Binder substitutions against 3-hydroxyanthranilate 3,4-dioxygenase

How does a small protein grip a surface where hydrophobic side chains lie among charged groups and exposed backbone? Covering such a site displaces water, and any polar group that becomes buried needs a new partner. That is the problem posed by this patch of strands and loops on 3-hydroxyanthranilate 3,4-dioxygenase from Dikarya.

Target sequence: MARHPLNFPRWLAANSDRLQPPVSNFCLYDGKNFILQVVGGPNTRNDFHVNSTEEWFYQIKGSMLLRLIEDNQIRHVTIREGEMFLVDANTPHSPVRTADTVGLVMEMVRPSDSLDCLRWYCTKGNHSEPTLIHEESFYVSDLGKQLIDPIERWRRDEKRRTCPKCGKVEDPQYYN

Starting minibinder, 69 residues: MRDRLRLRLRERVDLNDLDDDQLRVRDRDGNTVWIVLMTNRRGRRFALVISQNRIYRVDEDDFDDFGLD

In silico complex, binder last:
Amino acid sequence: MARHPLNFPRWLAANSDRLQPPVSNFCLYDGKNFILQVVGGPNTRNDFHVNSTEEWFYQIKGSMLLRLIEDNQIRHVTIREGEMFLVDANTPHSPVRTADTVGLVMEMVRPSDSLDCLRWYCTKGNHSEPTLIHEESFYVSDLGKQLIDPIERWRRDEKRRTCPKCGKVEDPQYYN
Amino acid sequence: MRDRLRLRLRERVDLNDLDDDQLRVRDRDGNTVWIVLMTNRRGRRFALVISQNRIYRVDEDDFDDFGLD
């Protein structure tokens, strides 16, 4: 069946309530080679995602913050309305999205042997470098479904949330 | 109930001093605090305040009370 063009401004005007909690994203295209999602906010996740392929970000309305681990240091990147940003493969990243914002995220459909990873870092501010608390890896077949269990395991289990260096127990959610 | 923001900045922050809409400062307890200036979908400003990996939102109406000029 042939695809039809999607009028994105009209779609967004008609569907903005789909971009609210509890499900703040919508997959526009789940294609052979890439996935394109519309993403709203807020989000409460605090994991850093490591993707063996690139991810592309574009802010339609409002700004977002993208937290990166580059050269073993936290980097904060503001992506302003109308700005694009490309995350290189294997760069741990954690999006921070607030209410009333709208962005696009494009990801590659992973090869079947692709290994993705979720990582959690200690929030005690006196570590000289980001200190890894917990990491889970998985082969991607259905990323949206596969993210649920590692995140819930991390949230439910205090041992997984406890920093091995300083003993701090992380909260299961970061945003208020 | 979400947590209330209780930290206090060591000194006032002039928003004209932000580098790329960001500034790393200290609260009165000496903890590192990042201030990140943001806009929402309607173009209104707010700040994300990041302290010990908790992220708080300070709306523009509250900038002065929090110490943002």
């Amino acid at each position: 069946m042939a695809r039809h063009p999607l009028n994105f401004p009209r779609w967004l005007a008609a569907n903005s309530d789909r971009l609210q909690p509890p499900v703040s994203n919508f997959c526009l295209y789940d294609g052979k080679n890439f996935i394109l999602q519309v993403v709203g906010g807020p989000n409460t996740r605090n994991d850093f995602h490591v993707n063996s392929t690139e991810e592309w970000f574009y802010q339609i309305k409002g700004s977002m913050l993208l937290r990166l681990i580059e050269d073993n240091q936290i980097r904060h990147v503001t992506i302003r309305e109308g700005e694009m940003f490309l995350v290189d493969a294997n760069t741990p990243h954690s999006p921070v999205r607030t209410a009333d914002t709208v962005g696009l995220v494009m990801e590659m459909v992973r090869p079947s042997d692709s290994l993705d990873c979720l990582r959690w870092y200690c929030t005690k501010g006196n570590h000289s470098e980001p200190t890894l608390i917990h990491e889970e890896s998985f082969y991607v077949s259905d990323l949206g479904k596969q993210l649920i269990d590692p995140i819930e395991r991390w949230r439910r289990d205090e041992k997984r949330r406890t920093c091995p260096k300083c003993g701090k127990v992380e909260d299961p959610q970061y945003y208020n | 109930m979400r947590d209330r923001l209780r930290l206090r900045l060591r000194e006032r922050v002039d928003l004209n001093d932000l580098d790329d809409d960001q500034l790393r400062v200290r609260d009165r307890d000496g903890n590192t605090v990042w201030i990140v200036l943001m806009t929402n979908r309607r173009g209104r400003r707010f700040a994300l305040v990041i302290s010990q990996n908790r992220i708080y939102r300070v709306d523009e109406d509250d900038f002065d009370d929090f110490g943002l000029d």

All structures and outcomes here are computed rather than measured, so real binding may differ. Each round makes one substitution in the template, the best design so far, and is judged against it.

Round 1. What does D3→R do in a loop near the binder's N-terminus?

Prediction: The variant scores above the start and becomes the template. Aspartate grazes target N176, and arginine only brushes target Q173. Elsewhere, binder R26 gains contact with target G125 and a hydrogen bond to its backbone, while the backbone of binder D29 bonds to target K124. The benefit may therefore be indirect.

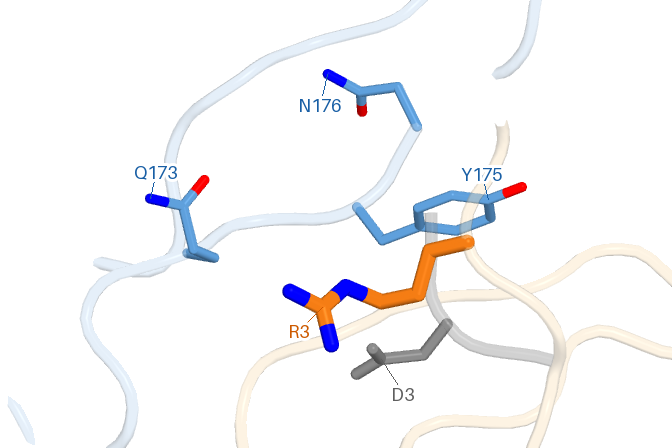
D3→R, with the old side chain gray, the new one orange, and target Q173, Y175 and N176 blue. Here and below, any dashes link polar atoms that lie close in one sampled model; the description keeps to bonds found in a majority of the models.

Round 2. How does the loop substitution N53→Y fare?

Prediction: It scores far below the template and is dropped. Asparagine rests against target N46 and hydrogen-bonds to target E170. With tyrosine, the binder cannot be placed reliably, perhaps because the ring is too bulky for this polar niche.

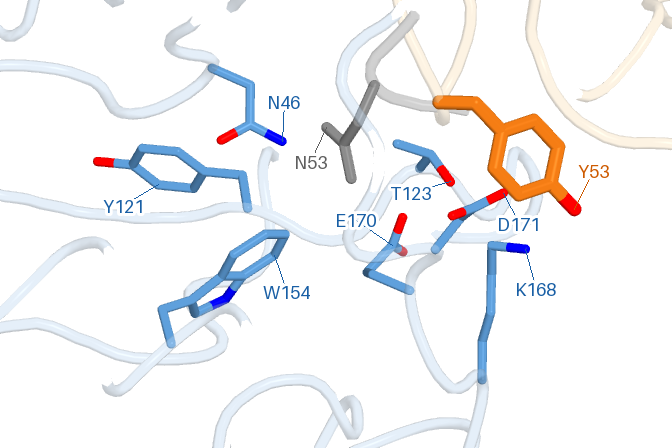
N53→Y laid onto the earlier pose, with target residues including N46, Y121 and E170.

Round 3. What follows from N31→D in the binder's second strand?

Prediction: The modelled interaction gets stronger, and D31 joins R3 in the template. Asparagine only skims target T123, K124, G125 and K168, whereas aspartate settles against K124 and hydrogen-bonds to the G125 backbone. Its negative charge plausibly suits the nearby lysines. The contacts that binder R26 and D29 gained in round 1 disappear, but binder Q52 adds hydrogen bonds to target R67 and T123, and binder R41 meets target G62.

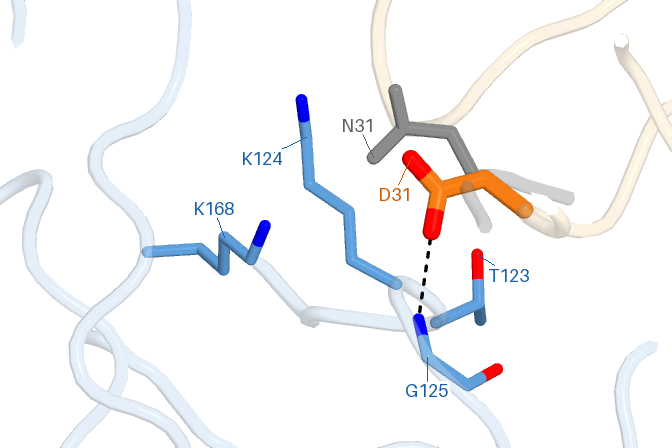
N31→D beside target T123, K124, G125 and K168.

Round 4. What happens with D20→L in a binder loop?

Prediction: The modelled interaction gets much weaker, so D20 stays. Aspartate lightly contacts target R80, while leucine grazes target S63 in a shifted pose. Binder D31, M38 and R41 lose their packing against target K124, T78 and G62, respectively. A negative charge near R80 may help orient the binder.

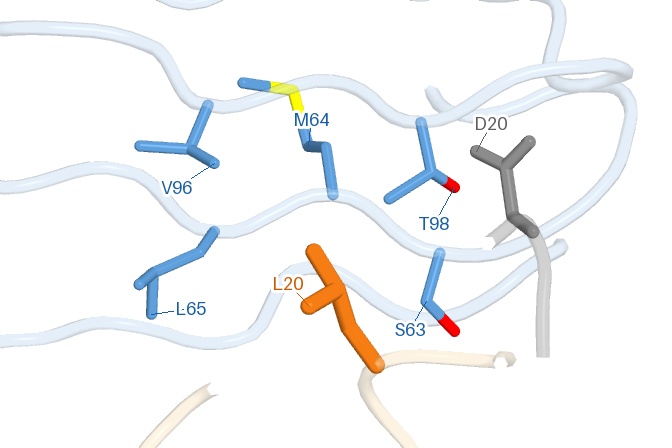
D20→L, with the old binder laid onto the new pose, near target S63, M64 and L65.

Round 5. Where does R57→N, in the fourth strand, rank?

Prediction: This design scores above the template and replaces it. Both side chains make only glancing contact with target T98, and asparagine also brushes target Y175. Binder M38 loses contact with target T78. These changes do not explain the gain.

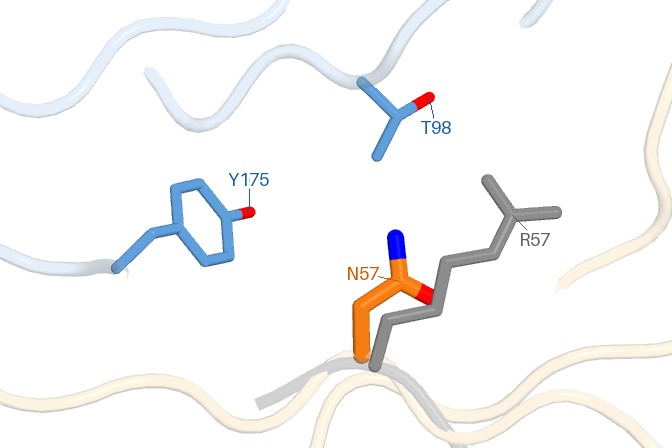
R57→N with target T98 and Y175.

Round 6. How does the second strand respond to G30→P?

Prediction: The variant falls far below the template, which keeps G30. Glycine has only marginal contact with target G125, yet proline leaves no dependable model of the complex. Its ring may forbid a backbone shape that glycine allows.

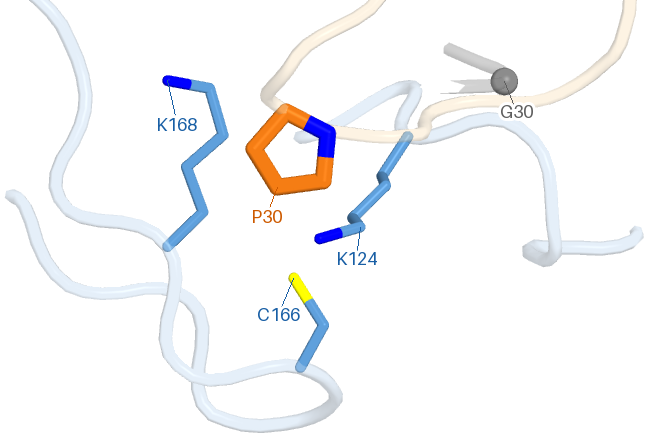
G30→P laid onto the earlier pose, with target K124, C166 and K168.

Round 7. What comes of I55→L in the fourth strand?

Prediction: The modelled interaction weakens, and I55 is retained. Isoleucine lies against target V96, Y174 and Y175 and forms a backbone-to-backbone hydrogen bond with Y174. Leucine still meets V96 and Y174 but loses that bond and the Y175 contact, and binder N53 loses its bond to target E170. Isoleucine's branching close to the backbone may hold the strand in a better shape.

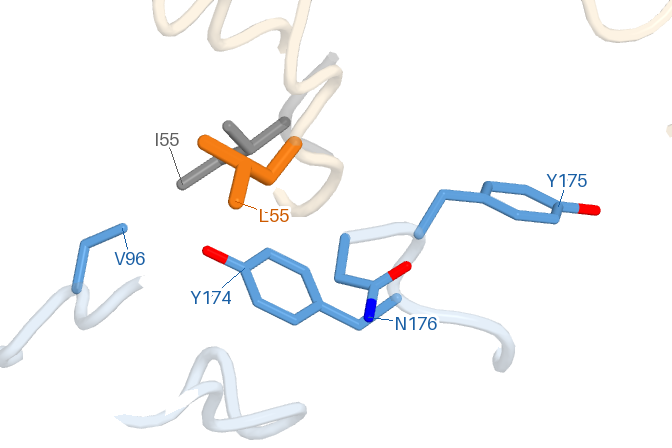
I55→L among target V96, Y174, Y175 and N176.

Round 8. What is the effect of V36→Y in the second strand?

Prediction: It scores far below the template and is set aside. Valine sits against target L65. Tyrosine keeps that contact and also reaches target H76, hydrogen-bonding to it. However, binder Q22 loses its bond to the H76 backbone, and binder D31 and W34 lose their packing against target K124 and T123. The larger ring seems to gain contacts at its neighbours' expense.

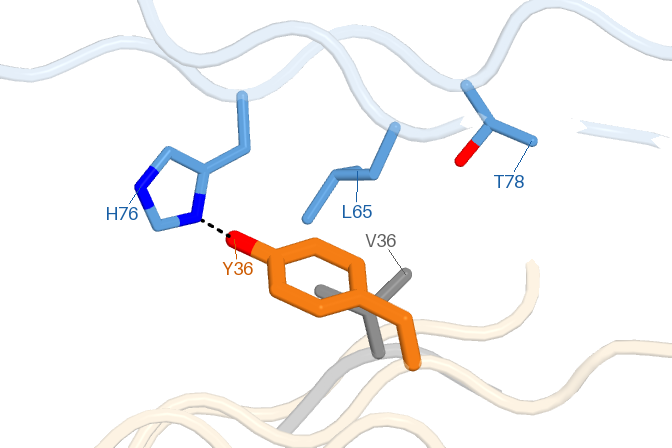
V36→Y with target L65, H76 and T78.

Round 9. How does Q52→K, in a binder loop, compare?

Prediction: The modelled interaction is much weaker, so Q52 remains. Glutamine fits against target T123, K168 and E170, hydrogen-bonds to the T123 backbone, and bonds through its own backbone to target R67. Lysine merely skims target T123 and Y174. Binder D31 also loses its hold on target K124 and G125, as does binder W34 on T123. A positive charge may be unwelcome beside this lysine-bearing loop.

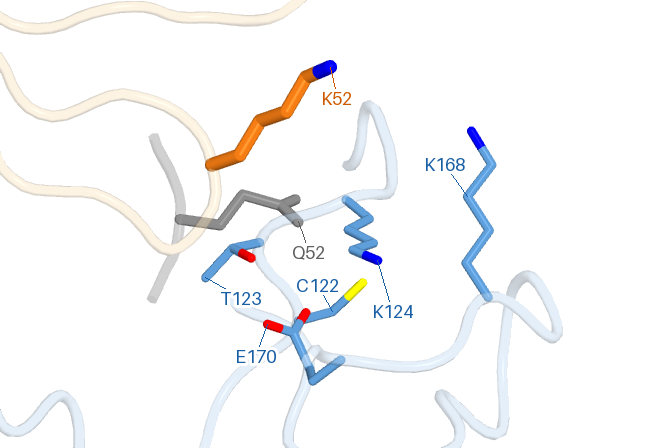
Q52→K near target C122, T123, K124, K168 and E170.

Round 10. What about Q52→R at the same position?

Prediction: Arginine scores far below glutamine and is not carried forward. Glutamine's network gives way to contact with target K124. Hydrogen bonds from binder D31 to target G125 and binder N53 to target N46 vanish, as does the packing of binder R54 against target D171. Together, the two variants suggest that a neutral amide fits better here than a long cation.

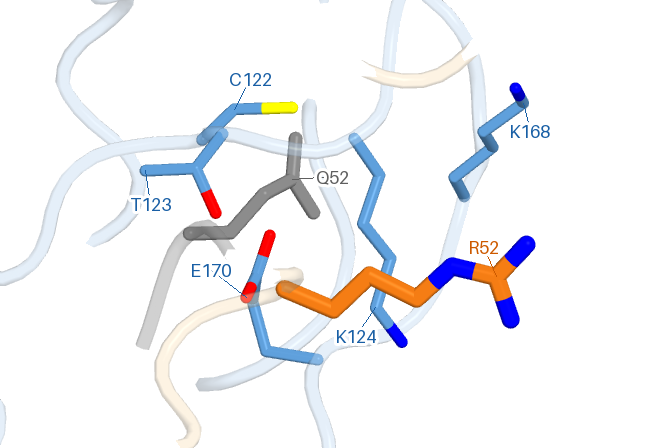
Q52→R near target C122, T123, K124, K168 and E170.

Round 11. What does D31→P do in the second strand?

Prediction: The design ranks far below the template, and D31 is kept. Aspartate leans on target K124 and bonds to the target G125 backbone, whereas the proline variant has no trustworthy placement. Proline lacks both the carboxylate and a backbone NH, and it may also distort the strand.

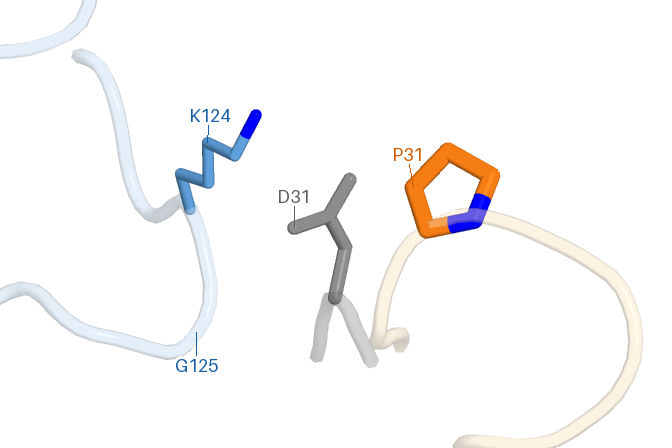
D31→P laid onto the earlier pose, beside target K124 and G125.

Round 12. How does M38→D fare further along that strand?

Prediction: It scores far below the template, which retains M38. Methionine lies across target S63 and M64; with aspartate, the binder's position becomes uncertain. A short, charged group probably cannot replace this flexible, nonpolar contact.

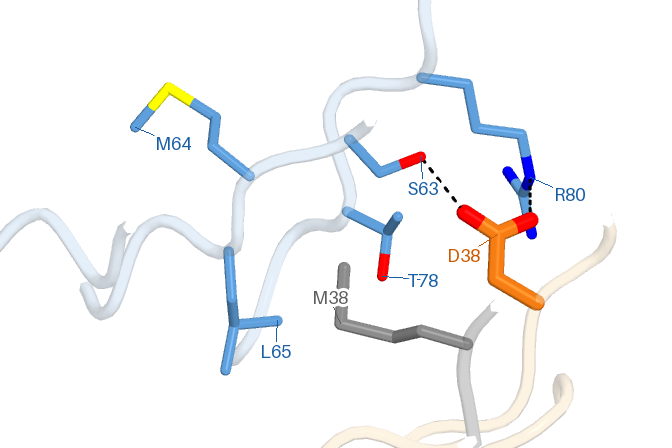
M38→D with target S63, M64, L65, T78 and R80.

Round 13. What results from I55→K in the fourth strand?

Prediction: Lysine lands far below isoleucine, and the template is unchanged. Isoleucine engages target V96, Y174 and Y175, but no reliable arrangement emerges with lysine. Burying a charge against these largely nonpolar side chains is likely to cost more than leucine's change of shape.

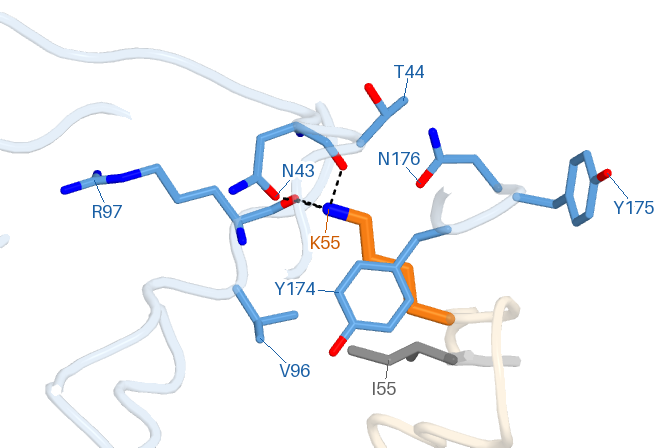
I55→K with target residues including V96, R97, Y174 and Y175.

Round 14. Where does Q22→D, in the first strand, leave the design?

Prediction: The modelled interaction gets much weaker, so Q22 stays. Glutamine hydrogen-bonds to the backbone of target H76. Aspartate instead rests against H76 and bonds to its side chain, while binder I55 loses its backbone bond with target Y174. The shorter side chain may pull the binder out of alignment.

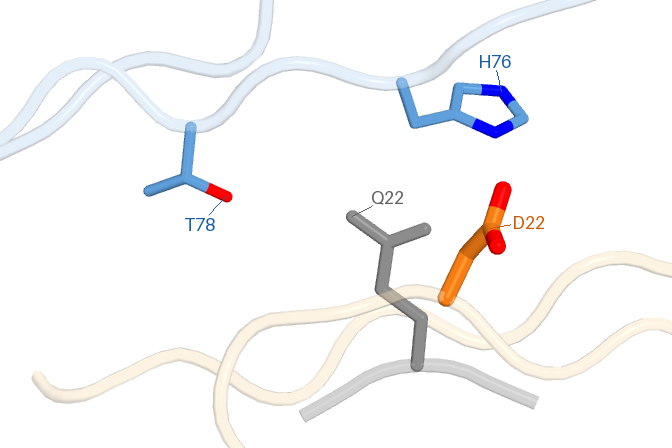
Q22→D beside target H76 and T78.

Round 15. What happens with W34→R in the second strand?

Prediction: The variant scores far below the template and is discarded. Tryptophan spans target I74, H76 and T123, while arginine yields no convincing complex. The broad ring probably supplies packing that arginine cannot, and nearby target R67 may repel the added charge.

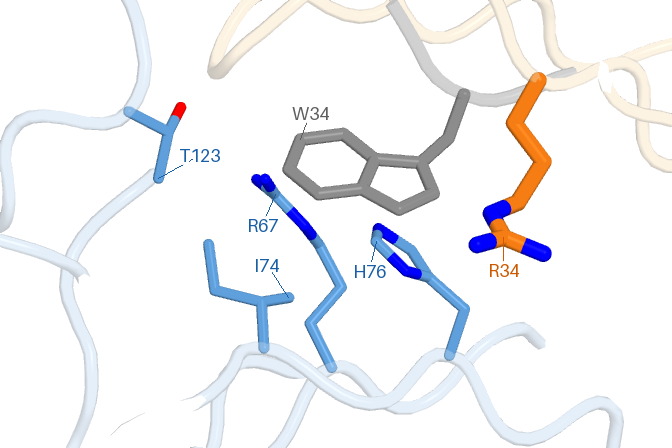
W34→R with target R67, I74, H76 and T123.

Which design ranks highest overall? It carries D3→R/N31→D/R57→N, scores far above the start, and has a confidently predicted interface.

Its sequence: MRRRLRLRLRERVDLNDLDDDQLRVRDRDGDTVWIVLMTNRRGRRFALVISQNRIYNVDEDDFDDFGLD

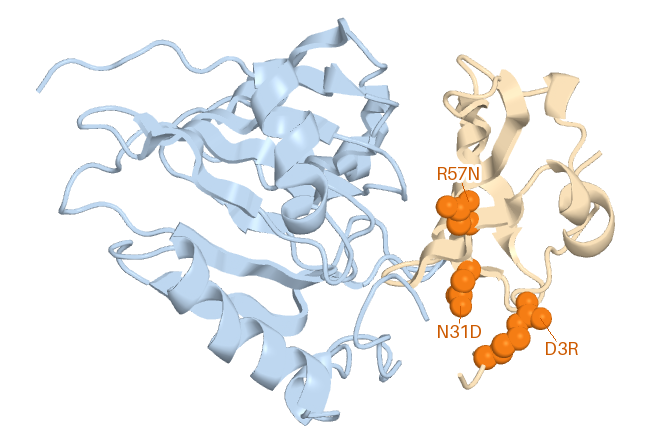
The whole final complex, with the target pale blue, the binder pale orange, and side chains that differ from the start as orange spheres.

What does this target want from a binder? The predictions favor a hydrophobic face on the binder's strands: a broad aromatic W34 over target I74 and H76, a compact V36 on target L65, a flexible M38 along target S63 and M64, and a β-branched I55 against target V96, Y174 and Y175. Binder F46, L48 and I50 extend this face, and binder D21 and R41 form salt bridges with target R80 and E81, though none of these five is varied.

Around that face, the predictions favor polar groups of suitable reach. The amide residues Q22, Q52 and N53 hydrogen-bond to the target backbone at H76, T123 and Y121, and acidic D31 meets target K124 and G125. Binder R3, D20 and N57 are also preferred, despite little direct contact. The predictions disfavor proline at binder positions 30 and 31, tyrosine at 36 and 53, long cations at 52, aspartate at 22, leucine at 20 and 55, and the charged replacements tried at 34, 38 and 55.